Fitting a Nanobody to an Acidic Site on a Fungal Protein

An acidic protein surface poses a chemical problem: its carboxylates are well solvated, and a binder that covers them must replace the water it displaces. The site considered here, a helical stretch flanked by loops, mixes aspartates and glutamate with a few basic and nonpolar side chains. It belongs to a tRNA ligase phosphodiesterase domain-containing protein from Orbiliaceae, and the binder is a nanobody. All structures and binding effects below are computed, not measured at the bench.

Target sequence, possibly a single domain: MKFSNFLSLACLSLAAAVPTKRSTTYFGLSLPTQDIRTNLDNSFSSNVPPFFQKLQSTNRVQSSFHVTLIHVTDSKSHSDIWKYYKDLVAKGGVTQVPVQLNHIVWDDRLMAVDVTVDPEGTSGVQWPSTNDVTHTTIGTVNKSVKPVESNDLLVQWKSDGSVIGINDSGVSAISMQNARVVGTLTAF

Starting nanobody: QVQLVESGGGLVQPGGSLRLSCVASGFTSDFRTSNWFRQAPGKEREFVAGVRFSSGYTYYADSVKGRFTVSRDDAKNTVYLQMNSLKPEDTGVYYCKRWSRRSRESLWGQGTQVTVSS

Backbone model:
Amino acid sequence: MKFSNFLSLACLSLAAAVPTKRSTTYFGLSLPTQDIRTNLDNSFSSNVPPFFQKLQSTNRVQSSFHVTLIHVTDSKSHSDIWKYYKDLVAKGGVTQVPVQLNHIVWDDRLMAVDVTVDPEGTSGVQWPSTNDVTHTTIGTVNKSVKPVESNDLLVQWKSDGSVIGINDSGVSAISMQNARVVGTLTAF
Amino acid sequence: QVQLVESGGGLVQPGGSLRLSCVASGFTSDFRTSNWFRQAPGKEREFVAGVRFSSGYTYYADSVKGRFTVSRDDAKNTVYLQMNSLKPEDTGVYYCKRWSRRSRESLWGQGTQVTVSS
């Protein structure tokens, strides 16, 4: 499957979205909302998890999806990464990248998808992240559960053997069969 | 080099209590979670309890929920497992496990024996 052809088509629609705000909270990859929803539906098929149904019924599924690469709270400790993305956005360089969707992982607090940014290295640039596991948060059960906990959930899941199904600590996972979407570098 | 050391195991009667400690030495800022596992003779290692450091959220296997509590002292790089209402079925070697960002692998302690016996 050739990713490069789809990247060319998607780039033109997003090129005008350069942020004008002076204060950036994080640099990340904006993900196409409908593509994420379609891939979730395909992965669940006829077996939609009760937790996802709960997120839907309580309006807790994110209305848009992103991959955080670096948050401003890390901008001093990782100033080289912060400057790298600030410069990349300002110059209008490579702004789109394939993102591989690996697994949907959830418990009773949150659901996230672990991802691989630029899985074949075809974008021509590096995509460093300060997270241990690059991911996109699908939803949290309530406002007291913060999206930053998604990194910890995924670290827990991976350290416990990346079990498909339900592991002993109550973490569930299913494969997204390495589906691909296009992420767009965005200053948020 | 980061090392994990468990302590606090011992022999206790059914209904008794023990508190296990998992101390991380060396450079420790890279951990996001800390988990407790146990292994009884002739059985596979099983998850017991853990904590997510970003939120303080603790989680438990069904077999220990309500009896065991995870807590931590960040100044001492220590995670505790308070085990109350102990049963013979809780007997085993208890291990602390943390995933290291730096080495990209799980680090295990050497274990501490817990024996619940009349």

Numbering runs sequentially along each chain, not by an antibody scheme. Residues named here with numbers up to 106 are the binder's, and those from 107 upward are the target's. Each mutant is made from and compared with the baseline, the best design so far.

1. The first mutant has proline in place of Tyr57, a CDR2 residue that hydrogen-bonds to the target's Asp108 and rests against Arg109. The edit is predicted to diminish binding. No reliable model of the complex emerges. Proline lacks the tyrosine's reach and hydroxyl, and it may also distort the backbone.

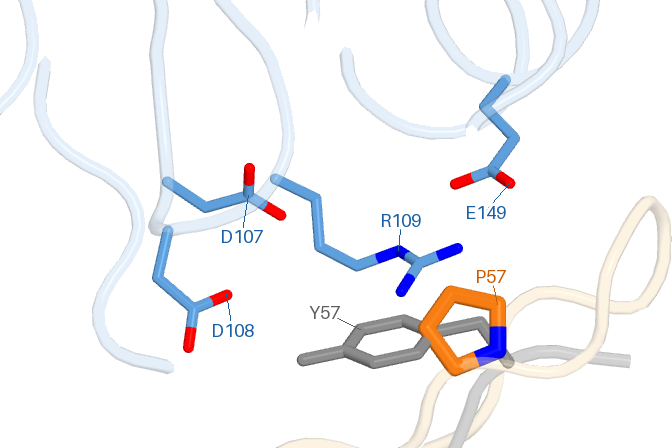
Proline in place of Tyr57 near Asp108 and Arg109, with the old side chain gray, the new one orange and target residues blue. In every panel, a dashed line is a polar contact in that particular model; the description keeps to bonds found in a majority of the models.

2. This mutant combines histidine in place of Arg52 with glutamate in place of Tyr57. Arg52, also in CDR2, forms salt bridges with the target's Asp107 and Glu149, hydrogen-bonds to Gln156 and lies against Asp152 and Leu153, with the like charge of Arg109 nearby. Together the edits are predicted to diminish binding, and the binder's placement becomes uncertain. Both make CDR2 more negative against an acidic surface, but their effects cannot be separated.

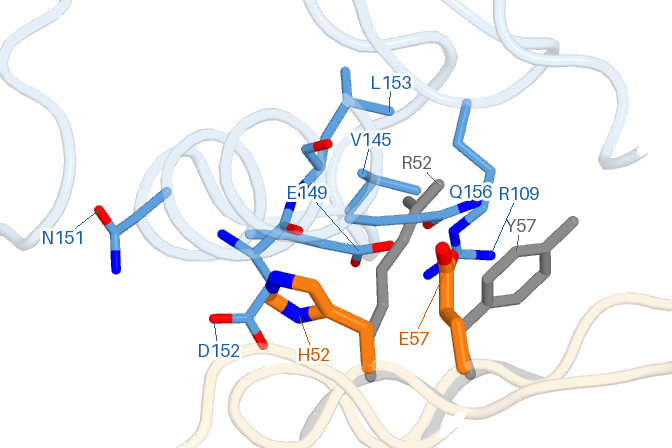
Histidine at 52 and glutamate at 57, laid onto the baseline pose near Arg109, Glu149 and Asp152.

3. Serine in place of Arg52 comes with asparagine in place of Tyr59, whose ring lies on the target's Gln156 and Ser169. Predicted binding diminishes, with no dependable pose. Either the lost charge or the lost ring could be responsible.

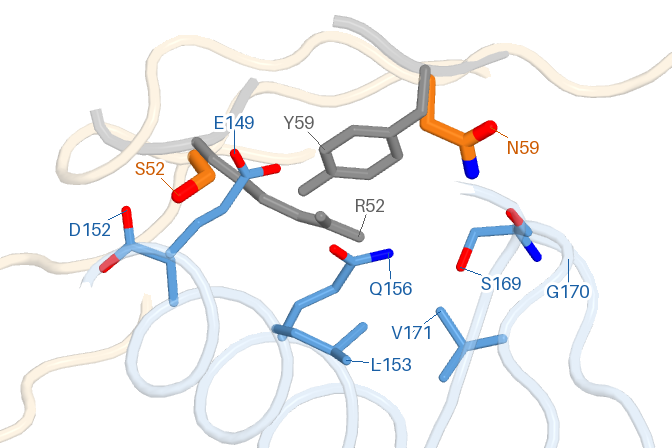
Serine at 52 and asparagine at 59, laid onto the baseline pose near Glu149, Gln156 and Ser169.

4. Leucine in place of Arg52 alters only the residue that links the target's Asp107 and Glu149. This too is predicted to diminish binding, and it leaves the pose unresolved. Leucine offers nonpolar surface but no salt bridges or hydrogen bonds, so the arginine's long reach and charged tip probably matter.

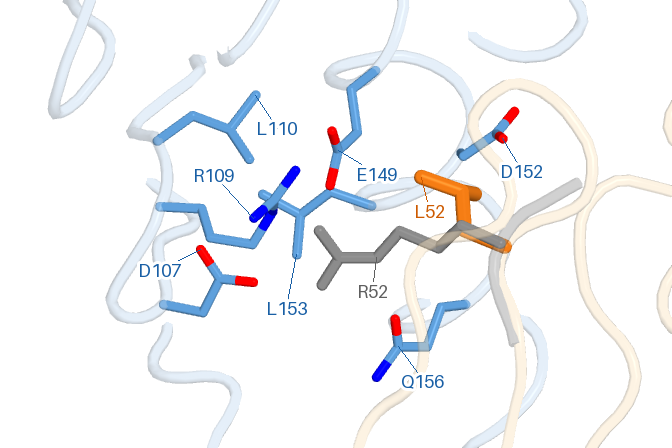
Leucine in place of Arg52, laid onto the baseline pose near Asp107, Glu149 and Leu153.

5. Phenylalanine in place of Ser29 is paired with valine in place of Ser106. Ser29, in CDR1, has no lasting target contact, while Ser106, in CDR3, just grazes the target's Ser159. The pair is predicted to boost binding and becomes the baseline. Val106 now sits against Ser159, Arg32 gains contact with Asp152, and Tyr59 hydrogen-bonds to Gln156. Phe29 still has no steady partner, which makes the valine the likelier contributor, though neither edit is isolated.

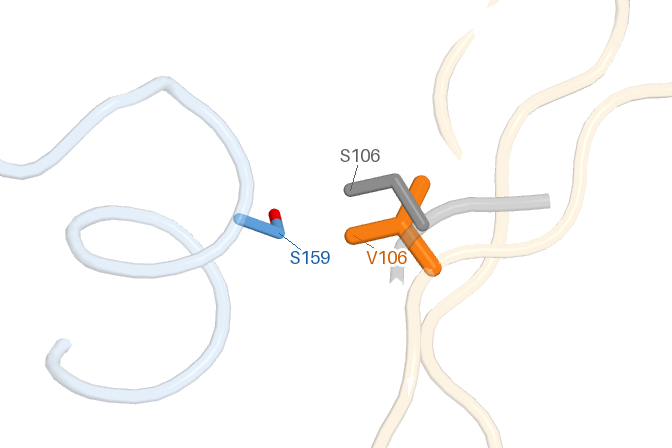
Valine in place of Ser106 beside the target's Ser159.

6. Next comes alanine in place of Arg32, a CDR1 residue that forms a salt bridge with the target's Asp132 and touches Asp152 and Val155. The edit is predicted to diminish binding sharply, and no trustworthy pose remains. This baseline may depend on the lost contacts, but one substitution cannot show that the position requires arginine.

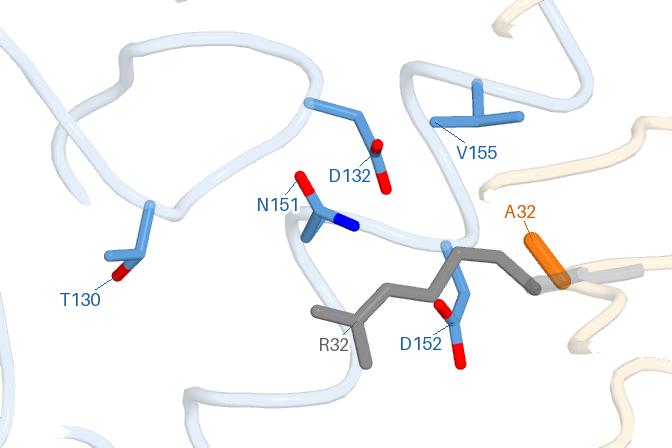
Alanine in place of Arg32 near Asp132, Asp152 and Val155.

7. Asparagine in place of Ser54 changes a CDR2 residue that hydrogen-bonds to the target's Asp152 through both backbone and side chain. Predicted binding is greatly diminished, and the complex cannot be modelled with confidence. Asparagine can also donate hydrogen bonds, but its larger amide probably does not fit where the short hydroxyl does.

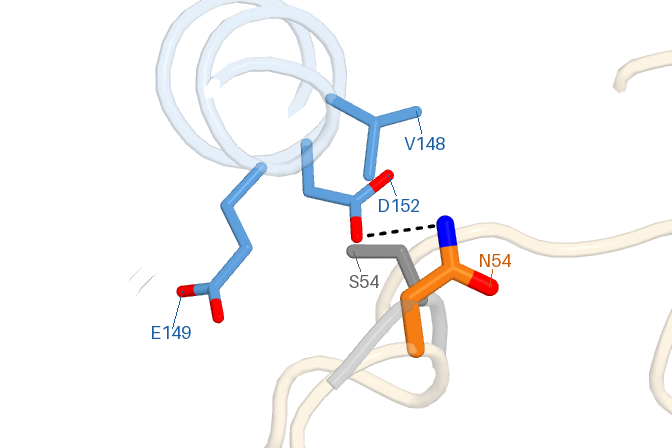
Asparagine in place of Ser54 near Val148, Glu149 and Asp152.

8. With asparagine in place of Thr33, CDR1 changes where it lies against the target's Asp152. The mutant is predicted to diminish binding severely and yields no settled pose. Threonine's compact, branched shape may suit this close approach to the helix better than an amide does.

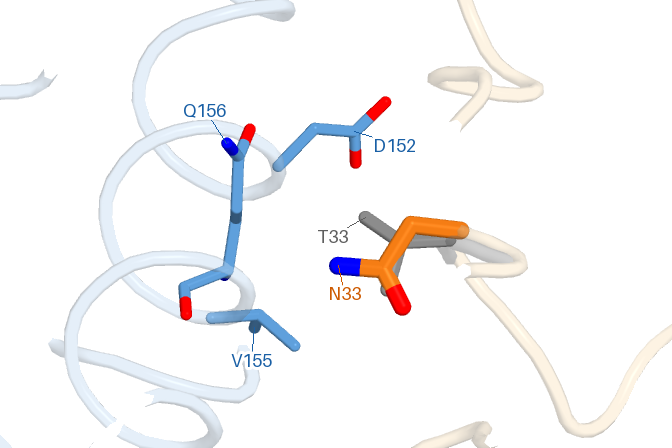
Asparagine in place of Thr33 near Asp152, Val155 and Gln156.

9. Phenylalanine in place of Val106 enlarges the side chain that rests on the target's Ser159. The edit is predicted to boost binding greatly and is carried forward. The ring spans Val155, Lys158 and Ser159. Elsewhere, the binder's Asn35 hydrogen-bonds to Ser159, Thr33 meets Val155 and Arg32 meets Asn151, while the Tyr59–Gln156 hydrogen bond, a Lys97–Asp160 salt bridge and a Trp99–Ser159 contact disappear. Covering the valine and the lysine's hydrocarbon stem with a broad ring plausibly outweighs these losses.

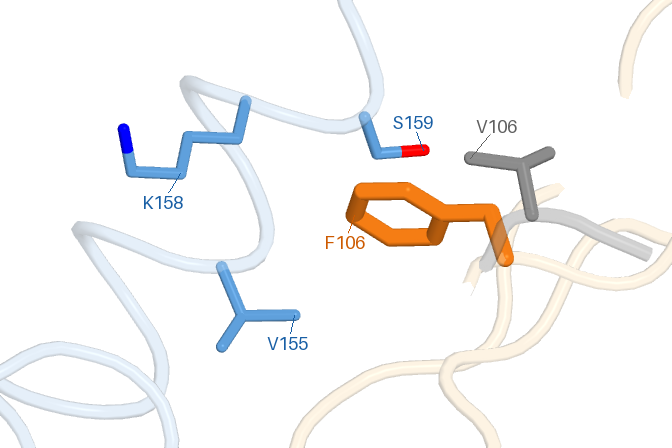
Phenylalanine in place of Val106 beside Val155, Lys158 and Ser159.

10. Isoleucine in place of Phe31, a CDR1 residue without a steady target partner, accompanies tryptophan in place of Tyr59, which lies on Gln156 and Ser169. The combination is predicted to diminish binding heavily, with no clear placement on the target. The larger ring may crowd the interface, or Phe31 may support its own loop.

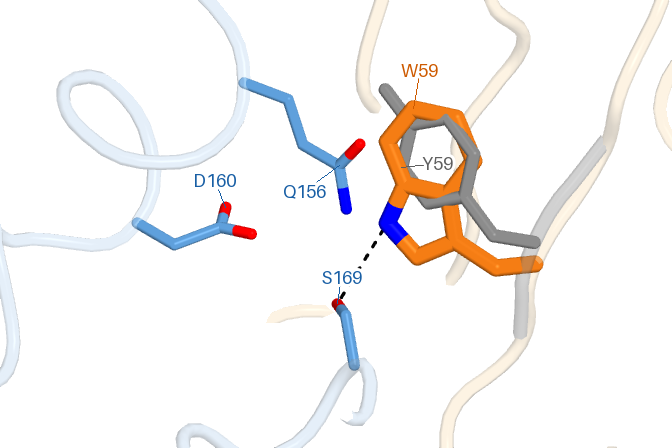
Tryptophan in place of Tyr59 near Gln156, Asp160 and Ser169.

11. Serine in place of Arg32 shortens a side chain that now forms salt bridges with the target's Asp132 and Asp152 and touches Asn151 and Val155. The edit is predicted to boost binding, and this mutant becomes the baseline. Ser32 touches only Val155, but the binder's Arg101, in CDR3, gains a salt bridge with Asp152 and packs against Asp132. One arginine may serve these carboxylates better than two competing ones. The contacts do not explain why alanine fared so differently, although it was tried before Phe106 was present.

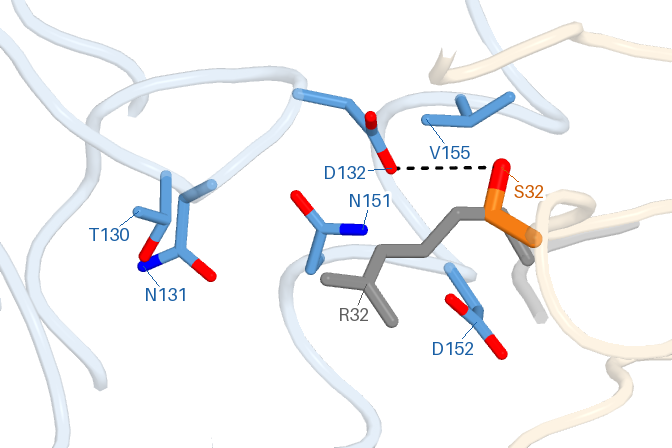
Serine in place of Arg32 near Asp132, Asp152 and Val155.

12. This mutant has lysine in place of Arg52, the partner of the target's Asp107 and Glu149, and aspartate in place of Arg101, the partner of Asp132 and Asp152. Predicted binding diminishes steeply, and no convincing pose survives. Asp101 would face like charges, while lysine keeps the charge but lacks arginine's broad hydrogen-bonding tip. Either edit could account for the loss.

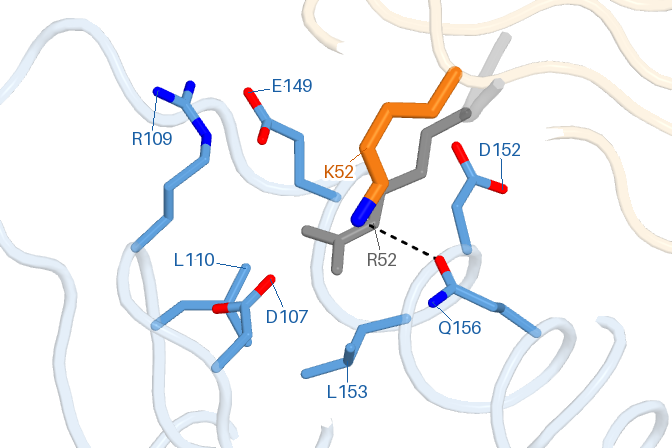
Lysine in place of Arg52 near Asp107, Glu149 and Gln156.

13. Arginine in place of Ser55, a CDR2 residue hydrogen-bonded to the target's Glu149, is combined with valine in place of Phe106, which covers Val155, Lys158 and Ser159. The edits are predicted to diminish binding greatly, leaving the pose in doubt. Returning to valine undoes a large gain and could suffice as an explanation, so the effect of Arg55 remains unknown.

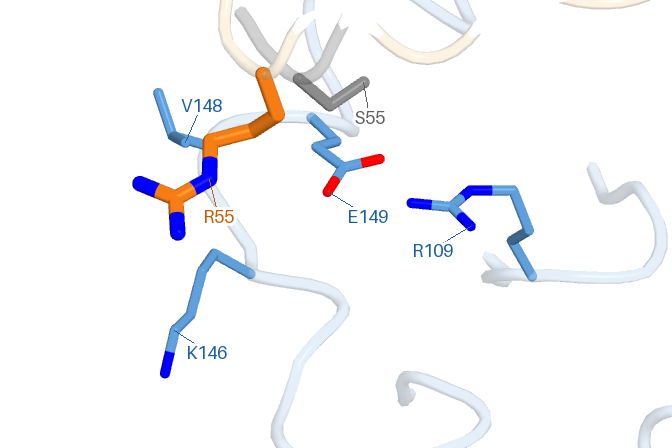
Arginine in place of Ser55 near Arg109, Lys146 and Glu149.

14. Lysine in place of Tyr57 replaces the ring that lies against the target's Arg109. The edit is predicted to diminish binding by a wide margin. Lys57 still touches Arg109, but Arg52 moves away from that residue and loses its salt bridge and packing with Glu149. Another positive charge beside these arginines probably disturbs the arrangement. The poor showing of proline, and of the glutamate-containing mutant, also fits a preference for a neutral ring.

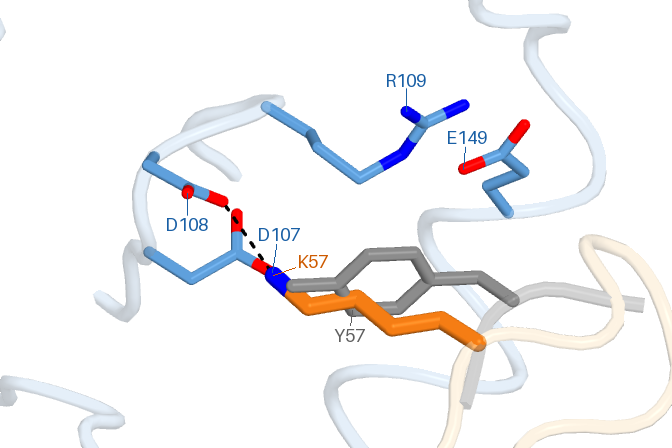
Lysine in place of Tyr57 near Asp108, Arg109 and Glu149.

15. Phenylalanine in place of Ser32, which touches the target's Val155, is joined by serine in place of Tyr59, which covers Gln156 and Ser169. Predicted binding is strongly diminished, and the model finds no secure arrangement. A rigid ring at 32 may obstruct Arg101, and serine at 59 gives up packing surface, but the causes cannot be told apart.

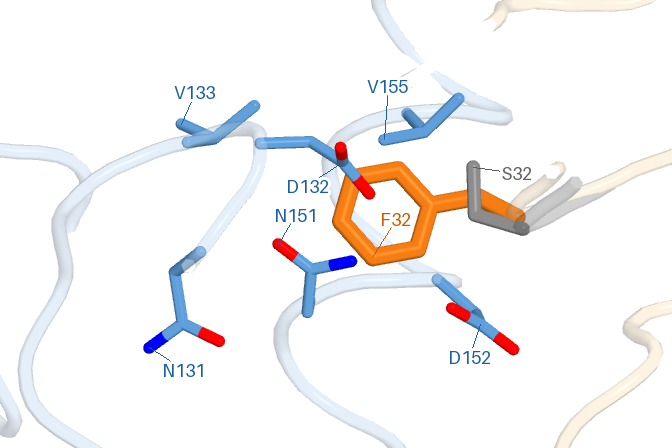
Phenylalanine at 32, laid onto the baseline pose near Asp132, Asp152 and Val155.

16. Glycine in place of Ser32 removes the side chain that touches the target's Val155. The edit is predicted to leave binding essentially unchanged, so the baseline keeps serine. The Gly32 backbone hydrogen-bonds to Asp152 and Phe31 reaches Val148, while Arg101 loses its salt bridge with Asp152. These changes appear to offset one another, suggesting that this particular bridge is replaceable.

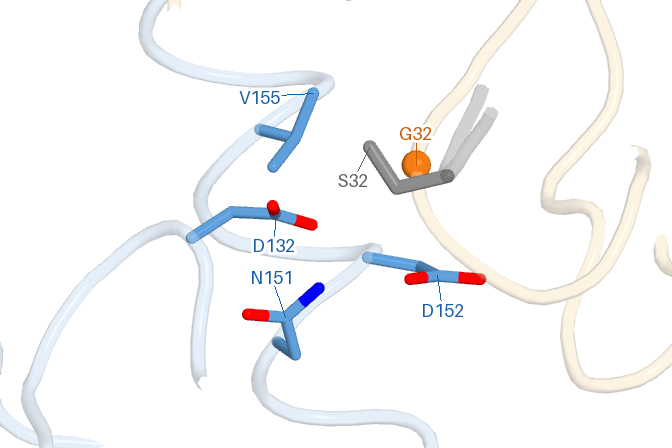
Glycine in place of Ser32 near Asp132, Asp152 and Val155.

The best design overall is mutant 11, carrying Phe29, Ser32 and Phe106. Its interface is modelled with confidence, and it is predicted to bind far better than the starting nanobody.

Final sequence: QVQLVESGGGLVQPGGSLRLSCVASGFTFDFSTSNWFRQAPGKEREFVAGVRFSSGYTYYADSVKGRFTVSRDDAKNTVYLQMNSLKPEDTGVYYCKRWSRRSREFLWGQGTQVTVSS

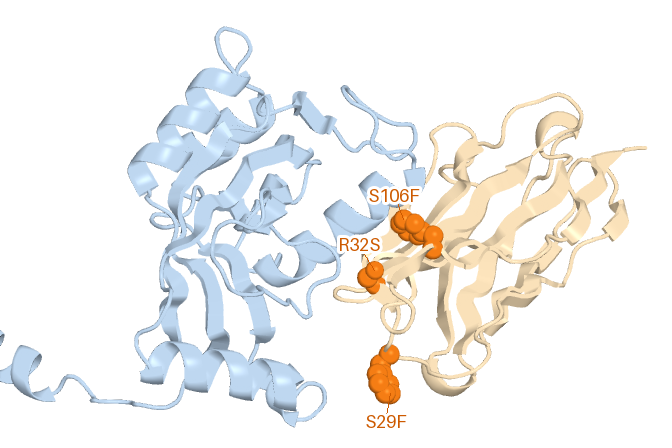
The final complex, with the target pale blue, the binder pale orange and the side chains that differ from the start shown as orange spheres.

Against this target, the predictions favor a polar center bordered by aromatic rings. In the center, they favor arginine at 52 between the target's Asp107 and Glu149, with compact Ser54 and Thr33 against Asp152. Ser55 at Glu149 and Arg101 at Asp132 and Asp152 also supply modelled contacts, though neither is edited alone. At the border, they favor phenylalanine at 106 over Val155, Lys158 and Ser159, and tyrosine at 57 against Arg109. Tyr59 also seems worth keeping, although it is only replaced alongside other edits. With Phe106 present, position 32 does well with serine or glycine, and the contribution of Phe29 is unresolved.

The predictions disfavor replacing Arg52, putting asparagine at 33 or 54, and putting proline or lysine at 57. Positive charge appears useful where it meets a carboxylate without crowding other basic groups, so the site's acidity alone is a poor reason to add more.